# Nanobody variants against a Spiroplasma Impact N-terminal domain-containing protein

The target was an Impact N-terminal domain-containing protein from Spiroplasma.

Target sequence: MNQLTTSDVISNTLIIKKSKFICFIQKVTSEQAAKDFIATYQANDATHNCYAYIIGKNTDIIRKYDDGEPTNTAGKPIWEVLKANNLTNIVCLVIRYYGGIKLGAGGLIRAYANSVRDCLKLTPLEPYFEEITLEVTCDISKNKTIKDGLFHYFNITSYQTTFNDSLVTFTFNLRRENKTDFINYCEVNKISYTIF

Starting nanobody sequence: EVQLLESGGGEVQPGGSLRLSCAASGFTFSHPSMSWYRQAPGKQREWVSHIFPRGITTYAESVKGRFTISRDNAKNTLYLQMSSLRAEDTAVYYCARDQPTGKPMYLVWGQGTLVTVKP

Here is the predicted structure of the unmutated complex.
């Protein structure tokens, strides 16, 4: 999965046969944030306000909207470009001012898709890795053993530490793909852990 | 009758600045989006900038960071503040109303104002 590298709003404009297509994209982490973005950037003076968004670690929330364009000629092409780039946590709004020349269904599909592609070229993408949060608790006397063993093995360099009596608790993130190996390491070495 | 009148063009040195104005009449100025276009000698007219009724702005990549579009709804006037001008910016600049609400896009153009950036 990929994500935008910035939380800034990125925009691009494409003109085809006198129709103007204005694309806005933003990284968002909730469906409500996607809806708020659309409400903020949609234009009441435009012919169509079409969009798609993909939210979640497993892309569980997907929305596509044609706003009066022929069925599947706007929202679906937008979504397909996002999907082709393996994107999540993104909202894409394409605003169209109709120029008086009909593009046909194939032309619309290409225009909406190209509007999104051109906008995505303006910003780099970065890998989005699903992470899990863990706590490891041990006797304070084992502090160095945890850091030199577990943290070194999994390259854990950022963590929070809390103390309670003779116990220390480390809180940190791990890529989900390492979960099984982490559990095995902890069980072999009798390390107490909690996964959130 | 819808009328758009551009002004503020002239000659300027590279790196210089100009402010273009567009006086509008014959429609409710605050309702539509407004745009600037330009046409260099021997080239097609190209889009420069767009301002939405709510004030959100967009720019062609070639002018981002150098040009600023704005509107004054009380004076029915559209502006283009140009800075860091280059020879490539030499063109006739046109004010445009992009679309009346509820109708196909029907661009209304002004007469244009000439901007010349001396080499």
């Amino acid at each position: 999965m990929n994500q935008l590298t910035t939380s800034d709003v990125i925009s691009n404009t494409l003109i085809i046969k006198k129709s103007k297509f204005i694309c806005f994209i933003q990284k968002v982490t909730s469906e409500q944030a996607a809806k708020d973005f659309i409400a903020t950037y949609q234009a009441n003076d435009a012919t169509h306000n079409c969009y798609a968004y993909i939210i979640g670690k497993n892309t569980d929330i997907i929305r596509k909207y044609d706003d009066g364009e022929p069925t599947n000629t706007a929202g679906k092409p937008i979504w397909e470009v996002l999907k082709a780039n393996n994107l999540t946590n993104i909202v894409c709004l394409v605003i169209r001012y109709y120029g008086g020349i009909k593009l046909g269904a194939g032309g619309l599909i290409r225009a909406y898709a190209n509007s999104v592609r051109d906008c995505l070229k303006l910003t780099p993408l970065e890998p989005y890795f699903e992470e899990i949060t863990l706590e490891v608790t041990c006797d304070i006397s084992k502090n160095k053993t945890i850091k030199d063993g577990l943290f070194h093995y999994f390259n854990i360099t950022s963590y929070q530490t809390t103390f309670n009596d003779s116990l220390v608790t480390f809180t940190f993130n791990l890529r989900r793909e390492n979960k099984t190996d982490f559990i095995n390491y902890c069980e072999v070495n009798k390390i107490s852990y909690t996964i959130f | 009758e819808v009328q758009l009148l551009e002004s503020g063009g002239g000659e300027v040195q590279p790196g210089g600045s100009l402010r273009l104005s567009c006086a509008a009449s014959g429609f409710t100025f605050s309702h539509p989006s407004m745009s600037w276009y330009r046409q260099a000698p021997g080239k097609q007219r190209e889009w420069v900038s767009h301002i939405f009724p709510r004030g959100i702005t967009t720019y062609a990549e070639s002018v981002k960071g150098r040009f600023t579009i704005s509107r004054d709804n009380a004076k029915n006037t559209l502006y283009l503040q140009m800075s860091s001008l280059r020879a490539e910016d030499t063109a006739v600049y046109y004010c445009a109303r992009d679309q009346p609400t509820g109708k196909p896009m029907y661009l209304v153009w002004g007469q244009g104002t000439l901007v010349t950036v001396k080499p």

All structures and binding outcomes described here were computed predictions rather than measurements.

## Variant 1: H50M

Relative to the template (the best design so far, initially the starting nanobody), H50M was predicted to strongly disfavor complex formation. Binder H50, in CDR2, had hydrogen-bonded to target K20 and packed against target I22 and Y97. The variant could not be placed reliably, but methionine probably lacked the polar character needed beside the lysine.

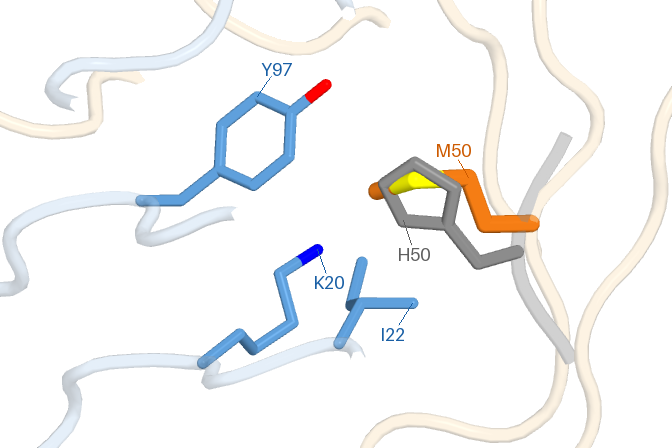
H50M with target K20, I22 and Y97, showing the old side chain in gray, the new one in orange and target residues in blue. Dashes in these pictures mark polar contacts in a single prediction; some don't hold up in repeat predictions, and the text doesn't count them.

## Variant 2: S33G and F52R

Against S33G with F52R, the template remained by far the better predicted binder. S33 in CDR1 had hydrogen-bonded to target D45 and Y97, while F52 in CDR2 lay against target I22, F24, A43, I95 and Y97. No dependable pose emerged, and either losing the hydroxyl or bringing a charge to that hydrophobic patch could have been responsible.

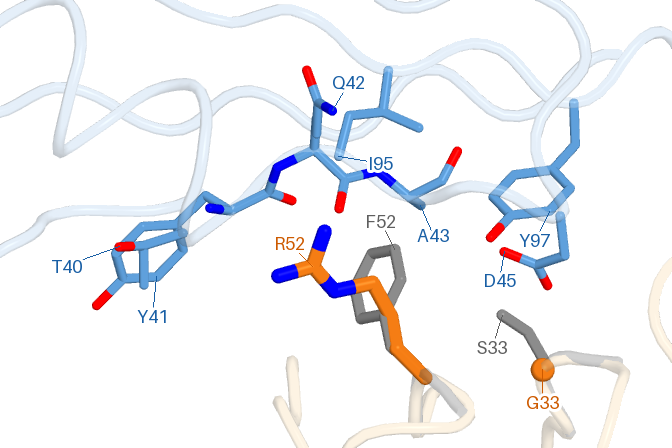
S33G and F52R, overlaid on the template's pose, with target residues including A43, D45, I95 and Y97.

## Variant 3: I56A

The modelled interface for I56A was much worse than the template's. I56 in CDR2 had rested against two aromatic target residues, F24 on a strand and Y41 on a helix. Alanine was presumably too short to span them, although its contacts could not be established.

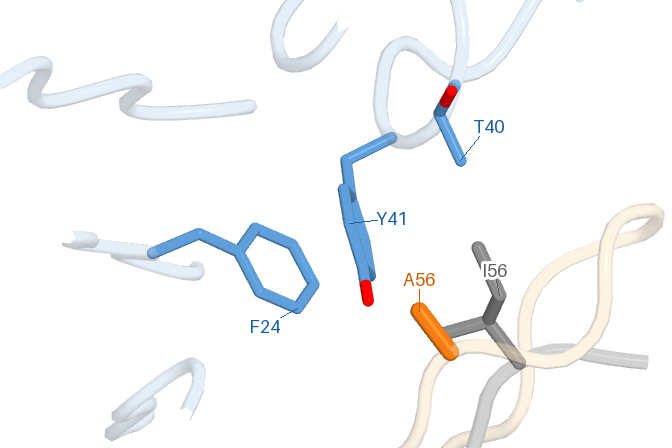
I56A with target F24, T40 and Y41.

## Variant 4: D98G

D98G made the nanobody a far poorer predicted binder than the template. D98 in CDR3 had formed a salt bridge with target K20. The variant had no reliable pose, plausibly because glycine removed the lysine's countercharge and loosened the loop.

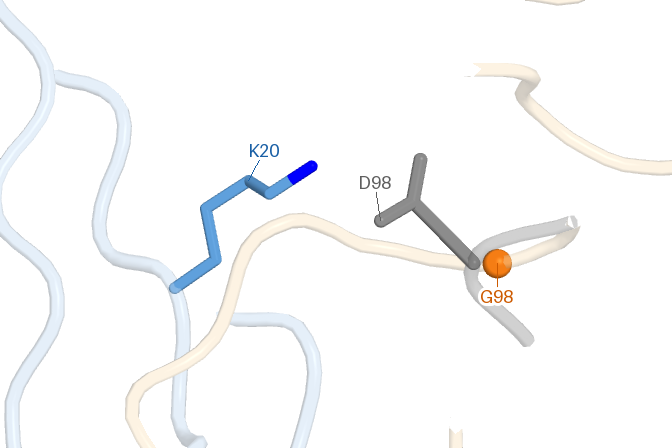
D98G, overlaid on the template's pose, with target K20.

## Variant 5: P53Y and M105Q

Together, P53Y and M105Q seemed to weigh heavily against complex formation in the prediction. In the template, CDR2 P53 had packed against target D45, and CDR3 M105 against target Y97, Y98 and G99. A bulky tyrosine may have distorted CDR2, but the new contacts were uncertain and neither mutation was tested alone.

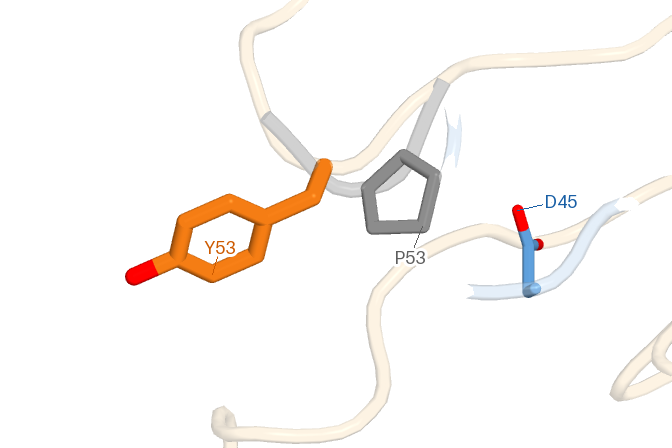
P53Y with target D45.

## Variant 6: S33N and P104V

With S33N and P104V introduced, the nanobody was expected to fall far behind the template. Binder S33 had hydrogen-bonded to target D45 and Y97, whereas P104 in CDR3 only grazed target Y98 and G100. The longer asparagine might have upset those bonds, though no trustworthy pose was available and valine could also have contributed.

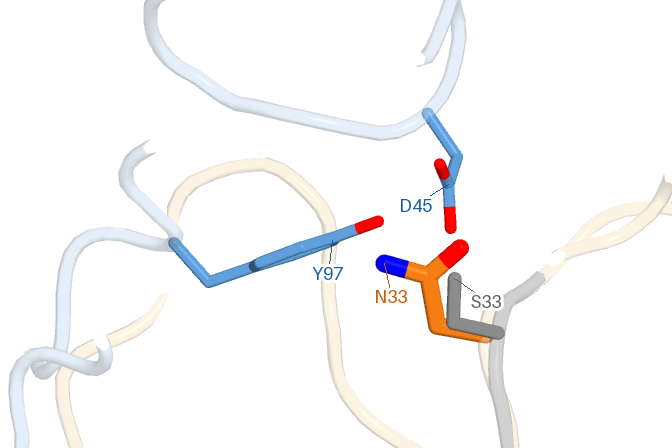
S33N, overlaid on the template's pose, with target D45 and Y97.

## Variant 7: H50Y and P53R

The computed interface for H50Y with P53R was far inferior to the template's. Within CDR2, H50 had engaged target K20, I22 and Y97, and P53 had met target D45. The variant's placement was unresolved. Tyrosine may have crowded the histidine's site, or losing proline may have altered the loop.

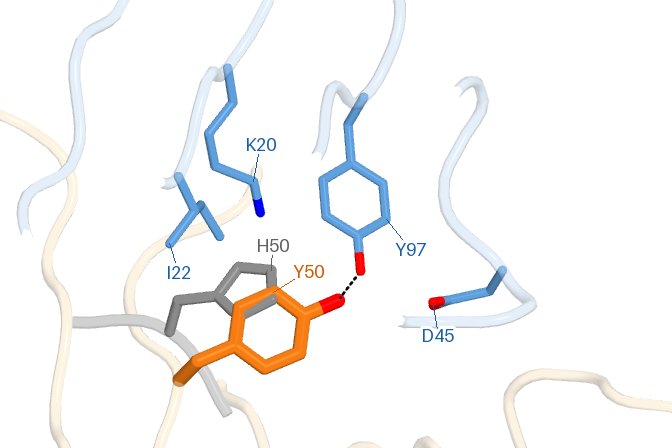
H50Y with target K20, I22, D45 and Y97.

## Variant 8: F52W and T101H

F52W and T101H produced a much weaker predicted binder than the template. Binder F52 had occupied the hydrophobic patch around target I22, F24 and I95, while CDR3 T101 merely brushed target N44 and D45. Tryptophan was possibly too large, but the pair gave no credible pose and their effects could not be separated.

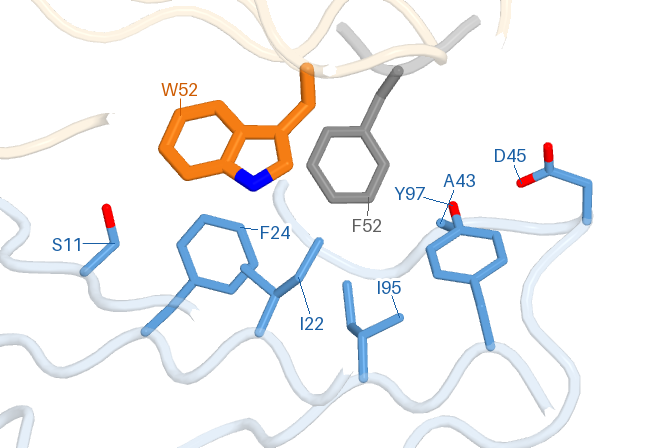
F52W with target residues including I22, F24, A43, I95 and Y97.

## Variant 9: S35R

Relative to the template, S35R appeared to sharply disfavor the modelled complex. S35 in CDR1 had hydrogen-bonded to target K20. Arginine's contacts were undetermined, but it would likely have put both bulk and a repelling charge beside that lysine.

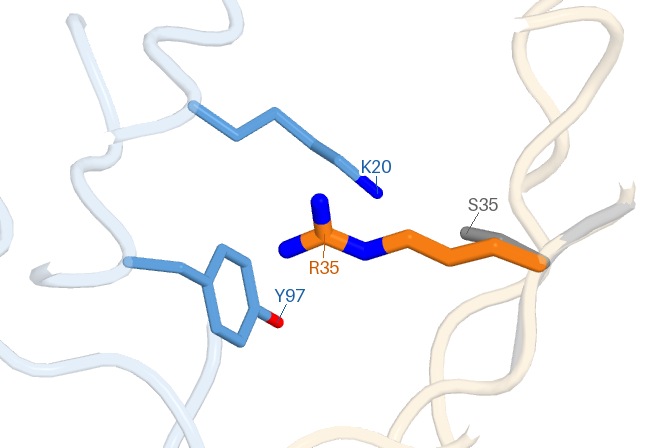
S35R, overlaid on the template's pose, with target K20 and Y97.

## Variant 10: S35F

When S35F was made, the template stayed the better predicted binder by a wide margin. Phenylalanine could not replace the serine's hydrogen bond to target K20, and no convincing pose resulted. Since charged and neutral replacements both fared badly, this position probably needed a small polar side chain.

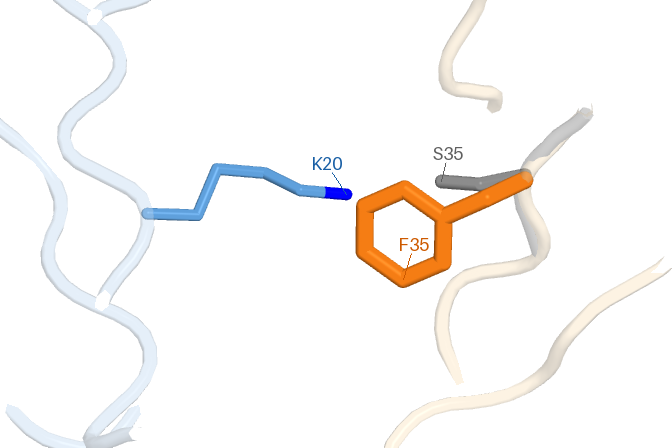
S35F, overlaid on the template's pose, with target K20.

## Variant 11: P32E and D98S

The predicted interface for P32E with D98S was much poorer than the template's. P32 in CDR1 had lightly touched target D45, and binder D98 had paired with target K20. The new geometry was uncertain. Losing the salt bridge would fit the D98G result, although repulsion between binder E32 and target D45 was also possible.

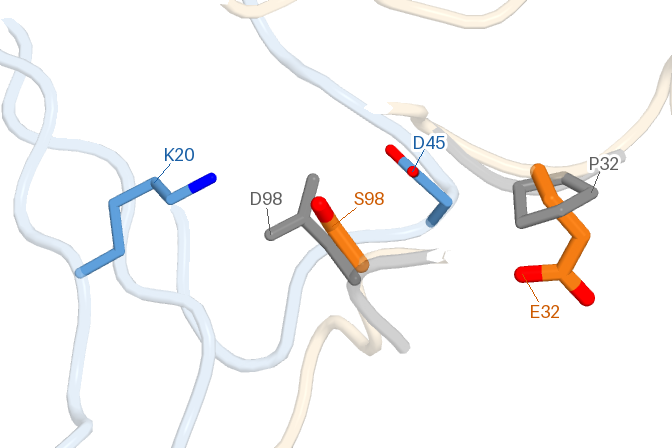
P32E and D98S, overlaid on the template's pose, with target K20 and D45.

## Variant 12: Q99E

Q99E turned the template into a far worse predicted binder. Q99 in CDR3 had made only marginal contact with target D45 and Y97, and the variant could not be positioned with confidence, so contacts did not explain the loss. The added negative charge may have been repelled by target D45.

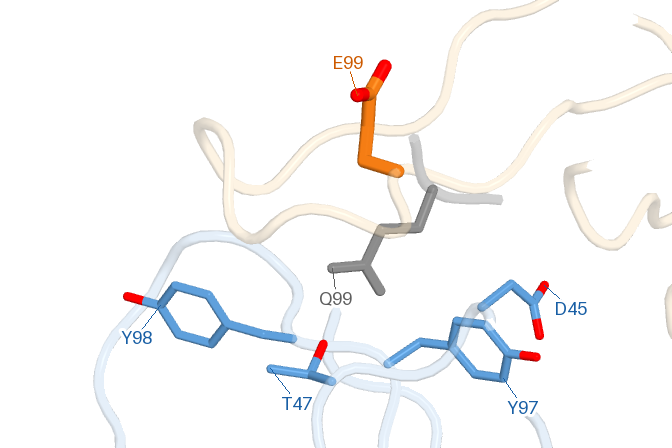
Q99E, overlaid on the template's pose, with target D45, T47, Y97 and Y98.

## Variant 13: D98E and M105Y

Relative to the template, D98E with M105Y was predicted to favor complex formation. In CDR3, E98 kept the salt bridge to target K20, while Y105 packed only against target Y98, where methionine had also reached Y97 and G99. Binder framework residue Y37 gained a hydrogen bond to target K20. The longer glutamate may have improved the polar network around the lysine, but neither mutation could be credited alone. This variant became the template.

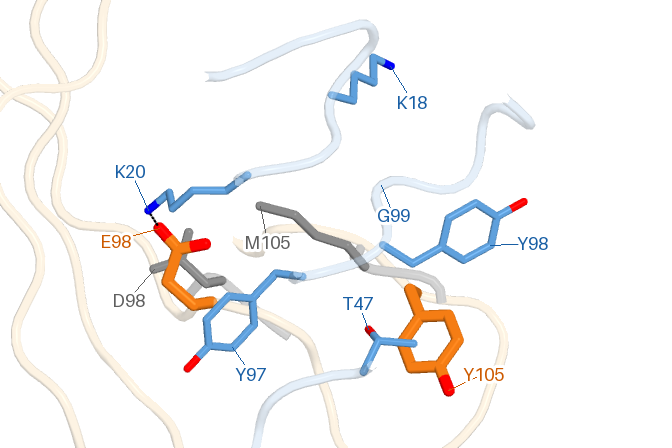
D98E and M105Y with target residues including K20, Y97, Y98 and G99.

## Variant 14: R54K and Y105S

Once R54K and Y105S were added, the template was outperformed in predicted binding. In CDR2, R54 had hydrogen-bonded to the backbone of target A39 and T40, and K54 reached that of Q42 as well. In CDR3, S105 gave up the tyrosine's packing against target Y98 and only skimmed G99. Lysine may have suited the backbone carbonyls near the end of the target helix, though the smaller serine might also have helped. Both mutations were carried forward.

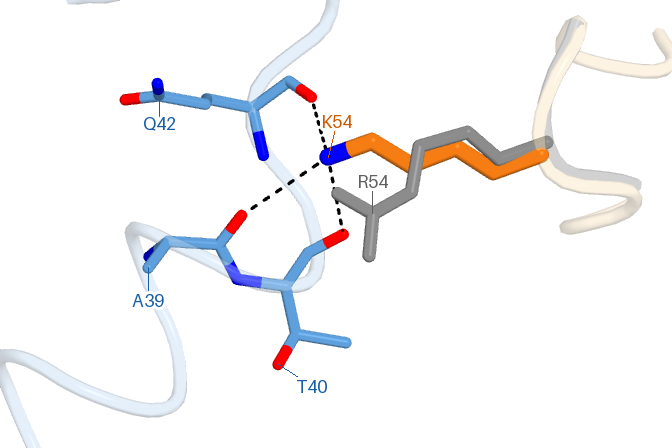
R54K with target A39, T40 and Q42.

## Variant 15: P32S

The computed interface for P32S was worse than the template's. Both residues at this CDR1 position made only glancing contact with target D45. Elsewhere, binder T58 gained a hydrogen bond to target S11 but lost its packing against target F24. Proline's rigidity may therefore have supported the fit indirectly, and it was retained.

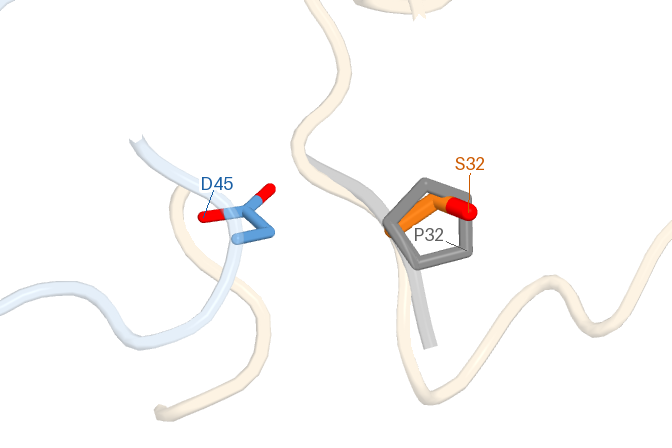
P32S with target D45.

## Variant 16: P104Q

P104Q made the nanobody a better predicted binder than the template. P104 in CDR3 had scarcely reached target G100, whereas Q104 packed against target Y98. A longer side chain and freer backbone probably helped it meet this target loop, and the mutation was kept.

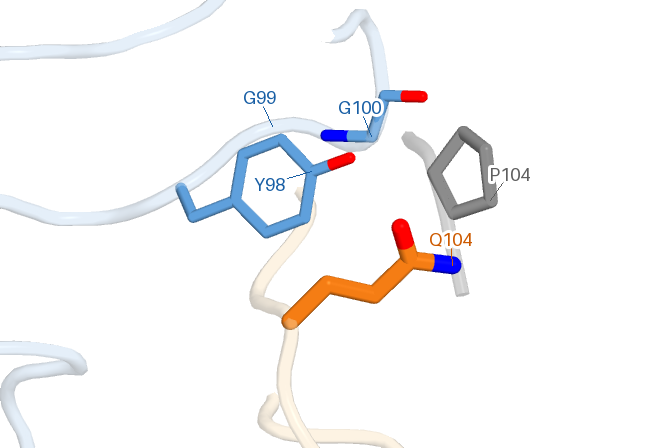
P104Q, with the previous binder overlaid on the new pose, beside target Y98, G99 and G100.

## R54K, D98E, P104Q and M105S combined

Variant 16 was the best design overall, ranking far above the start with a confidently predicted interface.

Final sequence: EVQLLESGGGEVQPGGSLRLSCAASGFTFSHPSMSWYRQAPGKQREWVSHIFPKGITTYAESVKGRFTISRDNAKNTLYLQMSSLRAEDTAVYYCAREQPTGKQSYLVWGQGTLVTVKP

In this complex, binder E98 and S105 both packed against target Y97, and S105 formed a backbone-to-backbone hydrogen bond with target Y98. Binder K54 retained only its bond to target A39.

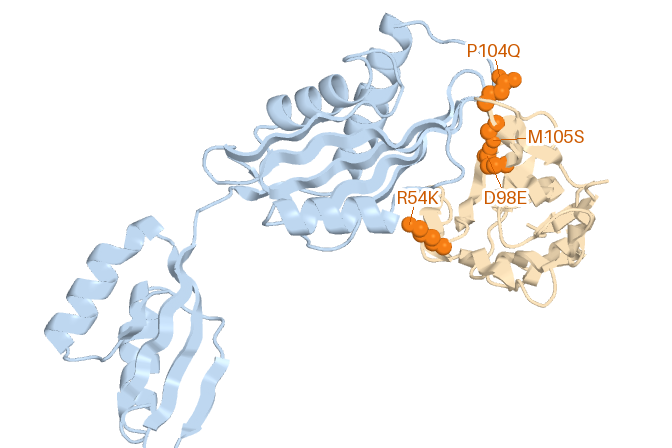
The final complex, with the target pale blue, the binder pale orange and side chains that differ from the start shown as orange spheres.

The predictions favored a polar cluster around target K20, comprising a small serine at binder position 35, histidine at 50 and an acid at 98, joined by Y37. They also favored binder F52 and I56 over the hydrophobic surface around target F24, and S33 hydrogen-bonded to target D45 and Y97. Framework W47, never varied, covered target T13 and I15. The best combination kept prolines at binder positions 32 and 53, with lysine at 54, glutamine at 104 and serine at 105.

The changes to avoid, according to the predictions, were bulk at binder position 35, methionine at 50, truncation at 56, loss of charge at 98 and an acid at 99. Replacements at 33, 52 and 53 also looked unfavorable, although these were examined only in double mutants.